Scientist: How does a nanobody grip a surface where acidic side chains surround a patch of aromatic and aliphatic ones? That is the problem posed by this site on YhcF, a GntR-family transcriptional regulator from Staphylococcaceae.

The target is MSNLLNEKMPIYEQIRNWLADQIIDETLTEDDKIPSTNEIVTYFKVNHITVSKGVTELVDEGVLYKKRGVGMFVAEGAREKLLASRRQGFVENYLKPMLEEAKKLDLSESDIQKMIDKNGSESE

The starting nanobody is QVQLVESGGGSVQAGGSLRLSCAASGYTGSFYSMGWFRQAPGKEREGVAALATNKGRTYYADSVKGRFTVSLDNAKNTVYLQMNSLKPEDTALYYCAANIIPIRLPLGSQYLQYWGQGTQVTVSA

The predicted pose of the binder on its target:
């Protein structure tokens, strides 16, 4: 298994997320060809079905498009679509848990805002 | 089997130039990322220059920027490092490395899949 994969989540989701991250951070941009299923299999040393599942989810979401006989490519608007989806996950995975912990610590919204101002302005 | 073979190393006086080559064999596709690393005796290996082949983006370490140029010859499946205005501090074993998937620049050595055996560059004062 490559240094990029772990056992904390299904492998196909990790492949999907890895491709998505390349698009979000602009390593891959609109109309770039992504690696073939065989190249991804070779690098990660995982089976073709697992890779195909991860890639197909991105095609079904309109993040990737297929050129028959050529390969898979990054779709127009892919980055924006992925960012919108990631921002939705941000609320559930980071914001809500933070607010729940804040309630346990008796922190008000005003207290939280002060913490944001202090740490945001220091840019750490 | 994928093999990367460096050549073009040697000895040169400060201010001189060398051109390193890295020929890739055993792979019929394209590499998405290729780069050069170096290691001087007693020092950690460091990234020198890298190229993302899909759009020709490049990265250079600050210590070599303006003096070194990385380039690719697709027809020969060969990456080059043109080293100009060489300094004694450039003395090191130079390695070529590559991946068949995209990796964000600058290339992290832990993510690189294929490595050459290295070619020695020695720059005398």
């Amino acid at each position: 298994m490559s240094n990029l994969l772990n056992e904390k989540m299904p492998i196909y989701e990790q492949i999907r997320n890895w491709l998505a991250d390349q698009i979000i951070d602009e390593t891959l941009t609109e109309d770039d060809k992504i690696p073939s299923t065989n190249e991804i299999v070779t690098y990660f040393k995982v089976n073709h079905i697992t890779v195909s599942k991860g890639v197909t989810e991105l095609v079904d979401e309109g993040v990737l498009y297929k050129k028959r006989g050529v390969g898979m490519f990054v779709a127009e608007g892919a980055r924006e679509k992925l960012l919108a989806s990631r921002r939705q996950g941000f609320v559930e995975n980071y914001l809500k848990p933070m607010l729940e912990e804040a309630k346990k610590l008796d922190l008000s919204e005003s207290d939280i805002q002060k913490m944001i101002d202090k740490n945001g302005s220091e840019s750490e | 089997q994928v093999q990367l073979v460096e050549s073009g190393g040697g000895s040169v006086q400060a201010g001189g130039s060398l051109r390193l080559s890295c020929a890739a064999s055993g792979y019929t596709g394209s590499f998405y990322s290729m780069g050069w690393f170096r290691q001087a005796p007693g020092k950690e290996r460091e990234g020198v220059a890298a190229l993302a082949t899909n759009k020709g983006r490049t990265y250079y370490a600050d210590s070599v920027k303006g003096r070194f140029t990385v380039s690719l010859d697709n027809a020969k499946n060969t990456v080059y490092l043109q080293m100009n205005s060489l300094k004694p501090e450039d003395t090191a074993l130079y390695y070529c490395a590559a991946n068949i998937i995209p990796i964000r620049l600058p290339l992290g050595s832990q993510y690189l899949q294929y490595w050459g055996q290295g070619t020695q560059v020695t720059v005398s004062a």

Colleague: All structures and binding effects here are computed, not measured. Numbering runs sequentially along each chain, not by an antibody scheme. Each mutant is built on the reference, the best design so far, and compared with it.

Scientist: What does Y111R do in the binder's CDR3?

Colleague: It is predicted to be harmful, so the reference stays. Tyr111 rests against target Leu4 and makes a backbone hydrogen bond with target Tyr43. With arginine, no reliable pose emerges, perhaps because a flexible, charged chain replaces the ring's packing poorly.

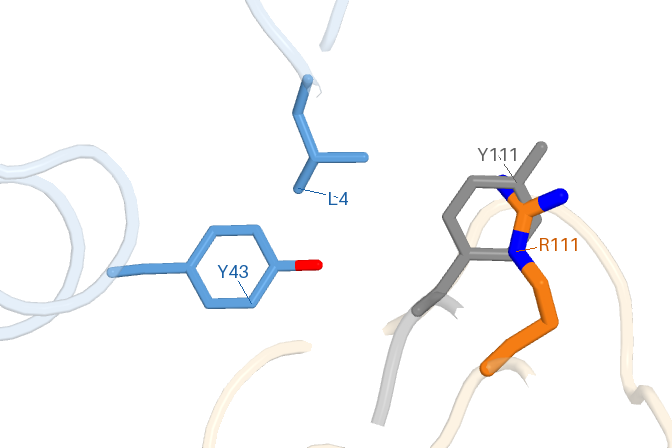
Y111R beside target Leu4 and Tyr43, with the old side chain gray, the new one orange and target residues blue. Here and below, any dashes link polar atoms that lie close in one sampled model; some don't hold up in repeat predictions, and the text doesn't count them.

Scientist: And N54Q in CDR2, with I101V in CDR3?

Colleague: The pair is predicted to stabilize the complex and becomes the reference. Asn54 hydrogen-bonds to target Asp32, whereas the longer Gln54 lies against it and bonds to the target's Lys33 backbone. Val101 keeps isoleucine's contacts with target Trp18, Pro35 and Tyr43 but loses Phe44. Binder Lys55 gains a bond to the target's Glu30 backbone, binder Pro102 trades target Trp18 for Gln22, and binder Gln110 loses its backbone bond to target Asn3. Neither change can take sole credit.

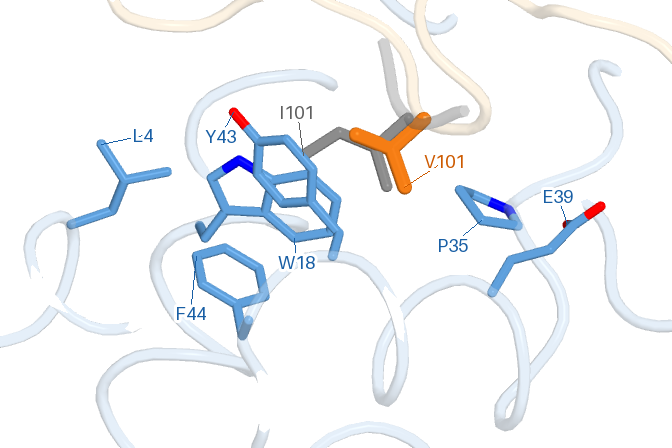
I101V among target Trp18, Pro35, Tyr43 and Phe44.

Scientist: What about Q110L in CDR3?

Colleague: It is predicted to be very harmful and is dropped. Gln110 has no lasting target contact in the reference, yet leucine leaves the pose uncertain. The contacts don't explain this.

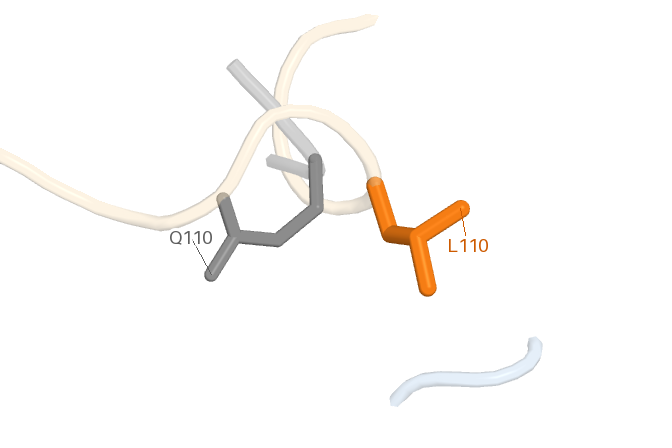
Q110L, with no target residue near enough to draw.

Scientist: Suppose Q110L comes with S30N in CDR1?

Colleague: Strong destabilization is predicted, so neither is kept. Ser30 only grazes target Glu39, and the mutant has no dependable pose. Since Q110L does that alone, we learn little about Asn30.

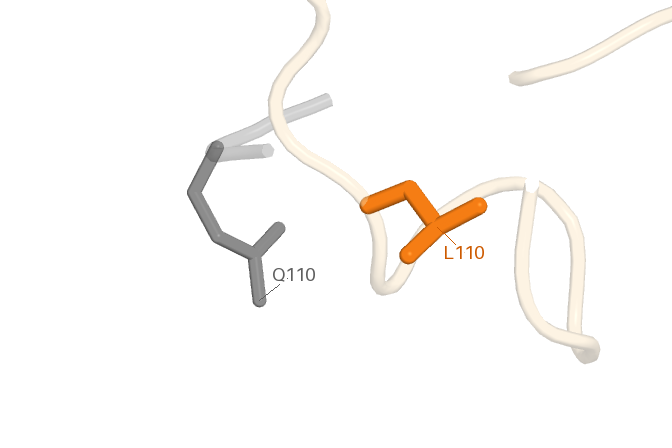
Q110L, with the mutant laid onto the reference pose and no target residue in range.

Scientist: How about Y32F in CDR1 and R104S in CDR3?

Colleague: They are predicted to be harmless but no improvement, so the reference stands. Phe32 gives up tyrosine's hydrogen bonds to the backbone of target Lys33 and Ile34, while still packing against both and Pro35. Ser104 hydrogen-bonds to target Asp25, which arginine leans on. The hydroxyl at 32 may be dispensable, or the changes may offset each other.

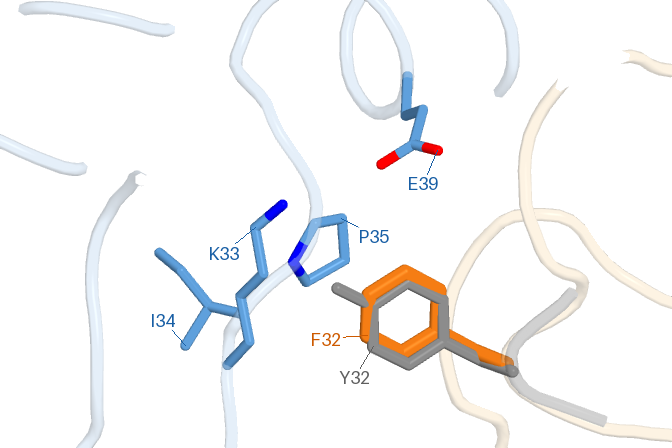
Y32F beside target Lys33, Ile34, Pro35 and Glu39.

Scientist: What if CDR3 takes P102D, I103Y and R104G?

Colleague: That is predicted to destabilize the complex greatly, and is discarded. Pro102 sits against target Gln22, Leu28 and Pro35, Ile103 skims the surface, and Arg104 meets target Asp25. No credible pose remains. Putting a charge against nonpolar residues could be costly, as could loosening the loop, but the causes can't be separated.

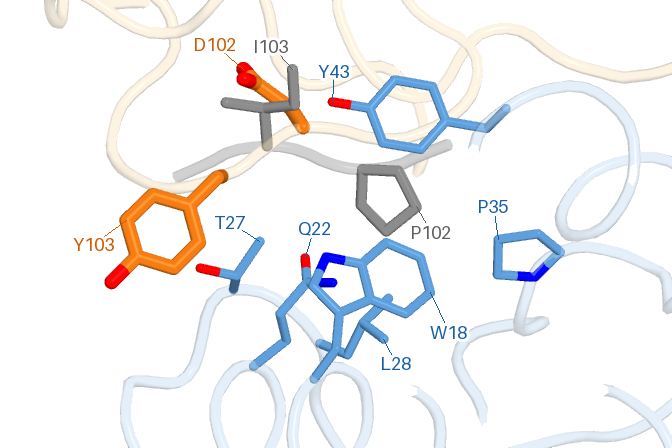
P102D and I103Y, laid onto the reference pose, near target Gln22, Leu28 and Pro35.

Scientist: And N99G, I100V and R104N, in the same loop?

Colleague: These are predicted to be very harmful together, leaving the reference in place. Asn99 brushes target Tyr43, Ile100 packs against target Glu39 and Thr42, and Arg104 against target Asp25. The mutant's placement is unreliable. Shorter side chains may provide less packing, and glycine may make the loop too mobile.

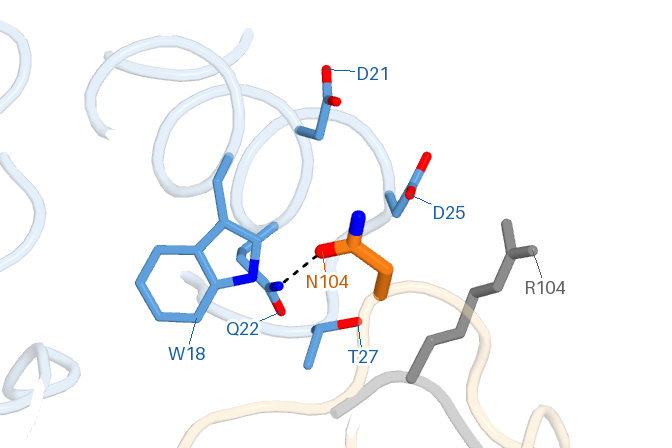
R104N near target Gln22, Asp25 and Thr27.

Scientist: What happens with Y32R and N99D?

Colleague: The prediction is severe destabilization, so both are set aside. Charges replace the ring covering target Lys33 to Pro35 and the amide near target Tyr43, and no convincing pose results. Arginine may suit that stretch poorly, or the acidic target may repel aspartate.

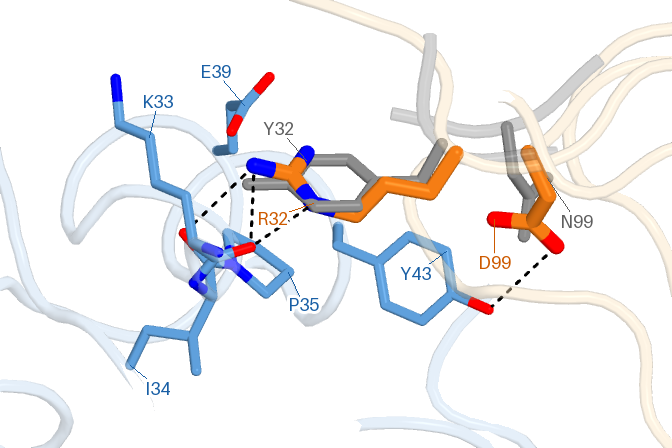
Y32R and N99D near target Lys33, Ile34, Pro35 and Tyr43.

Scientist: Take Y32F and R104S again, adding G108A in CDR3.

Colleague: This mutant is predicted to be very helpful and becomes the reference. Phe32 lies on target Ile34 and Pro35, without tyrosine's hydrogen bonds. Ser104 bonds to target Asp25 and Thr27, and the backbone of binder Ile103 gains a bond to target Gln22. The first two changes were neutral together, so G108A makes the difference in this background. Neither Gly108 nor Ala108 holds a target contact, so alanine may act by restricting the loop's shape.

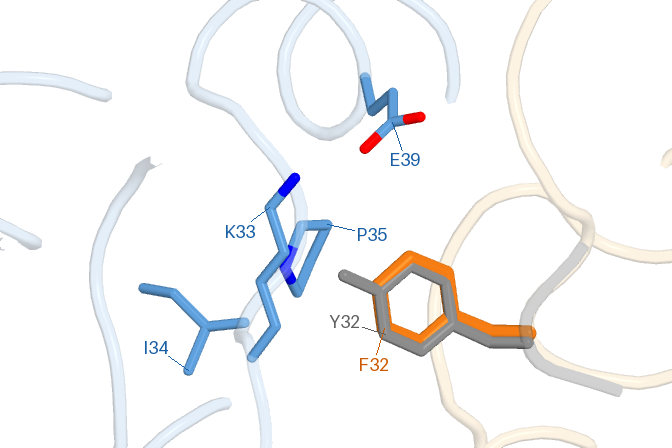
Y32F next to target Lys33, Ile34, Pro35 and Glu39.

Scientist: What do Y27G and F32I do in CDR1?

Colleague: They are predicted to be harmful and aren't retained. Gly27 loses tyrosine's packing and hydrogen bond with target Glu39, and Ile32 loses the ring's hold on target Ile34 and Pro35. Binder Gln54 also lets go of target Asp32 and Lys33, suggesting that these rings help seat CDR2.

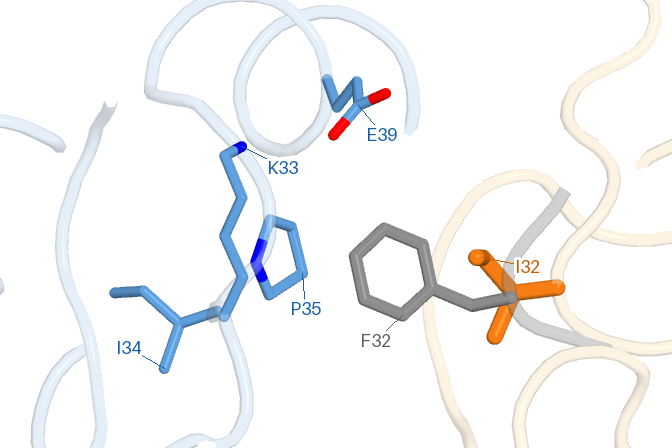
F32I near target Lys33, Ile34, Pro35 and Glu39.

Scientist: And F32N with S104D?

Colleague: Major destabilization of the complex is predicted, so the reference holds. No trustworthy pose is found. Asparagine probably can't reproduce the ring's packing on target Ile34 and Pro35, while aspartate puts a negative charge where serine bonds to target Asp25. Either could be responsible.

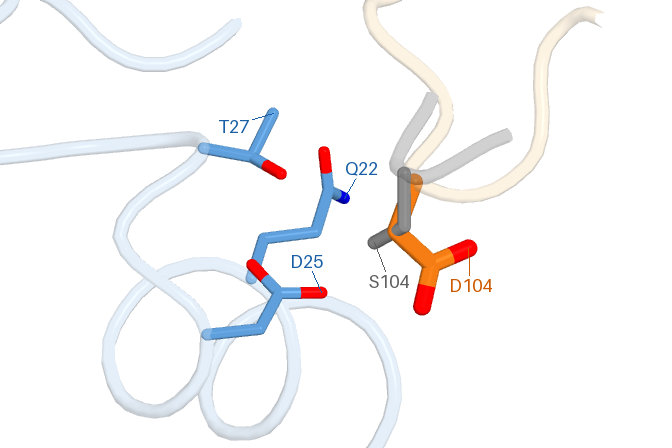
S104D beside target Gln22, Asp25 and Thr27.

Scientist: How does F32V with I103S fare?

Colleague: It is predicted to destabilize the complex, and is dropped. Val32 loses the contacts with target Ile34 and Pro35, and Ser103 merely grazes target Gln22 and Thr27, without the backbone bond to Gln22. Binder Gln54 detaches again, as it does with Ile32, which points to the missing ring as a shared cause.

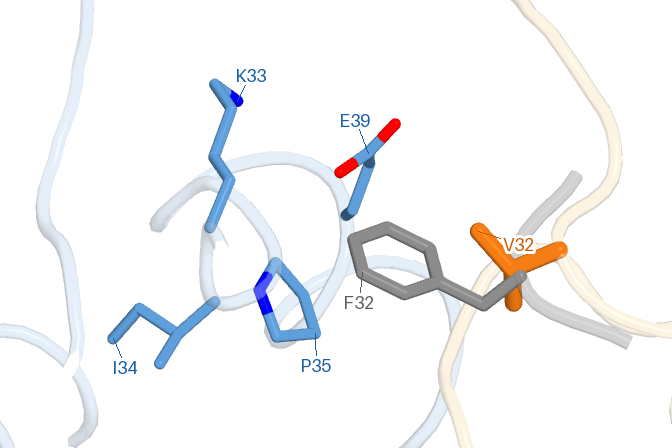
F32V near target Lys33, Ile34, Pro35 and Glu39.

Scientist: What about V101I, P102V and Y111W?

Colleague: The trio is predicted to be highly harmful and goes no further. Val101 and Pro102 cover the nonpolar patch around target Pro35, Tyr111 meets target Leu4, and the mutant lacks a reliable pose. Ile101 fits in the starting design, so losing proline or enlarging the ring at 111 seems the likelier cause.

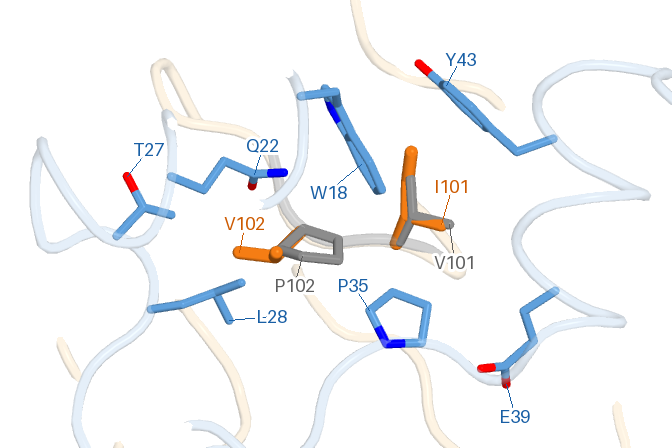
V101I and P102V near target Trp18, Leu28, Pro35 and Tyr43.

Scientist: And R57K in CDR2, with P102L?

Colleague: They are predicted to destabilize the complex strongly, so the reference stays. Arg57 hardly reaches target Glu26, whereas Pro102 packs closely and makes a backbone hydrogen bond with target Gln22. The pose becomes uncertain although leucine is nonpolar, hinting that proline's shape matters.

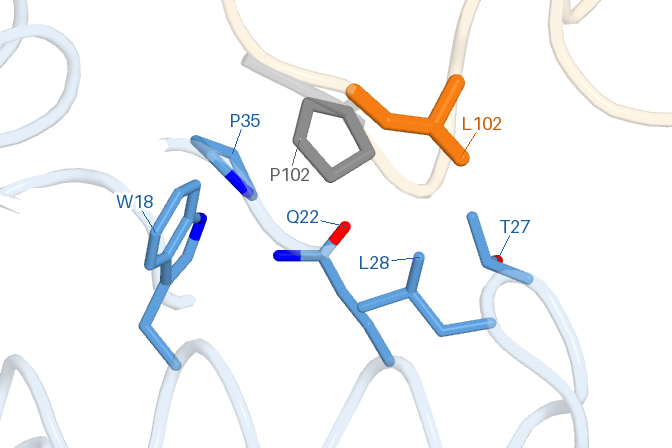
P102L near target Gln22, Leu28 and Pro35.

Scientist: What of S104R and S109A in CDR3?

Colleague: The pair is predicted to be harmful and isn't kept. Arg104 packs against target Gln22 and Asp25 and forms a salt bridge with the latter, replacing serine's bonds to Asp25 and Thr27. Binder Val101 loses target Glu39, and binder Ile103 its bond to Gln22. Position 109 has no persistent contact either way, but could affect the loop. A new salt bridge doesn't guarantee a gain.

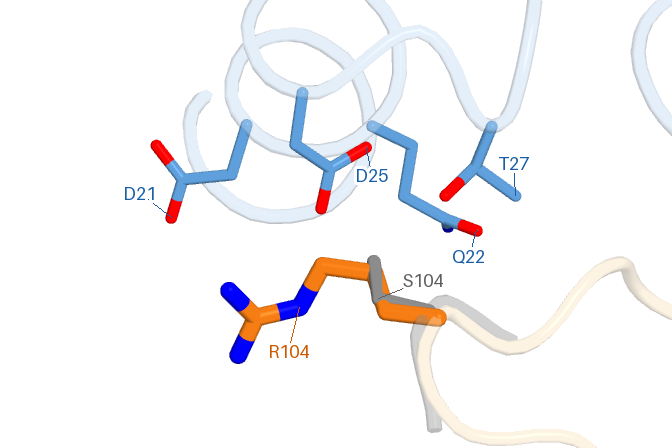
S104R beside target Gln22, Asp25 and Thr27.

Scientist: How about R57N with P102Y?

Colleague: Great harm is predicted, and both are discarded. Arg57's contact with target Glu26 is marginal, so the lack of a dependable pose more plausibly reflects a bulky ring replacing proline against target Gln22, Leu28 and Pro35. Proline is never changed alone, though.

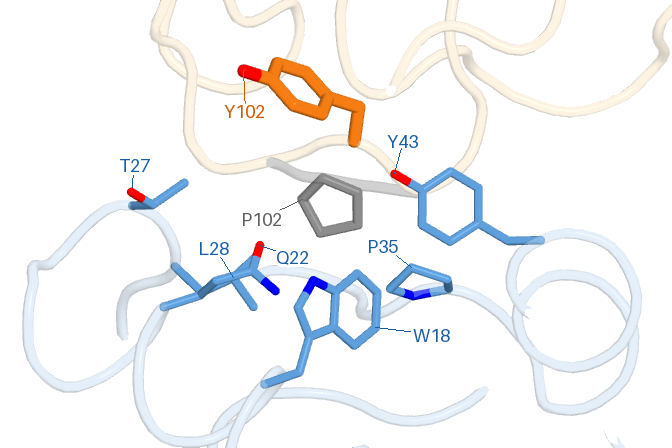
P102Y among target Trp18, Gln22, Leu28 and Pro35.

Scientist: And L112W in CDR3?

Colleague: It is predicted to be helpful and becomes the reference. Neither leucine nor tryptophan stays in contact with the target, and binder Val101 and Ile103 lose their links to target Glu39 and Gln22, respectively. The contacts don't explain the gain, though tryptophan might support the loop internally.

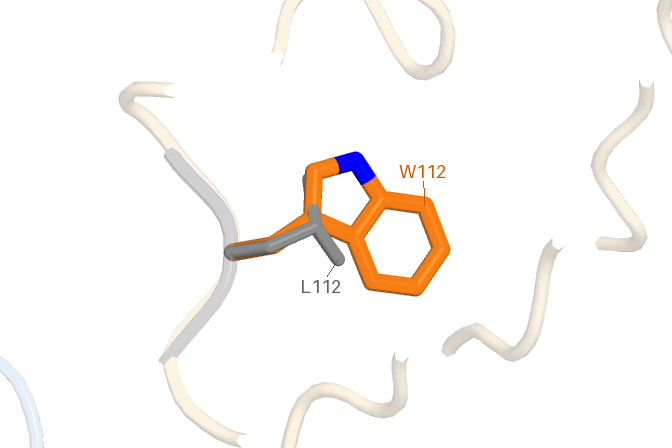
L112W, with no target residue close enough to show.

Scientist: Which design comes out best overall?

Colleague: That one, carrying Y32F, N54Q, I101V, R104S, G108A and L112W. It is predicted to be far better than the start, with a confidently modelled interface.

Its sequence is QVQLVESGGGSVQAGGSLRLSCAASGYTGSFFSMGWFRQAPGKEREGVAALATQKGRTYYADSVKGRFTVSLDNAKNTVYLQMNSLKPEDTALYYCAANIVPISLPLASQYWQYWGQGTQVTVSA

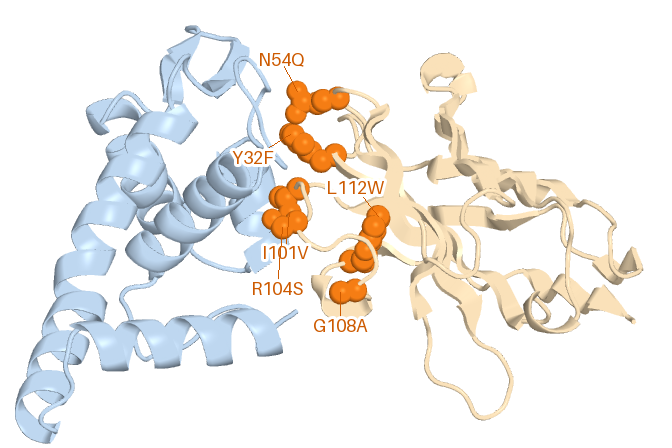
The final complex, with the target pale blue, the binder pale orange and side chains that differ from the start as orange spheres.

Scientist: So what does this target want from a binder?

Colleague: The predictions favor a nonpolar center: binder Val101 and Pro102 over target Trp18, Leu28, Pro35 and Tyr43, with Ile100 against target Glu39 and Thr42. They favor aromatic rings at binder 32, on target Lys33 to Pro35, and at 111, where tyrosine meets target Leu4. Around the rim, they favor hydrogen-bond donors: binder Tyr27 for target Glu39, Gln54 for the Lys33 backbone, Lys55 for Thr29 and a salt bridge with Asp32, and Ser104 for Asp25 and Thr27. Binder Ala108 and Trp112 appear to help indirectly.

They disfavor Arg111 and Leu110. With less certainty, since these changes come in groups, they also argue against replacing Pro102, removing the ring at 32, or adding acidic side chains opposite this already acidic surface.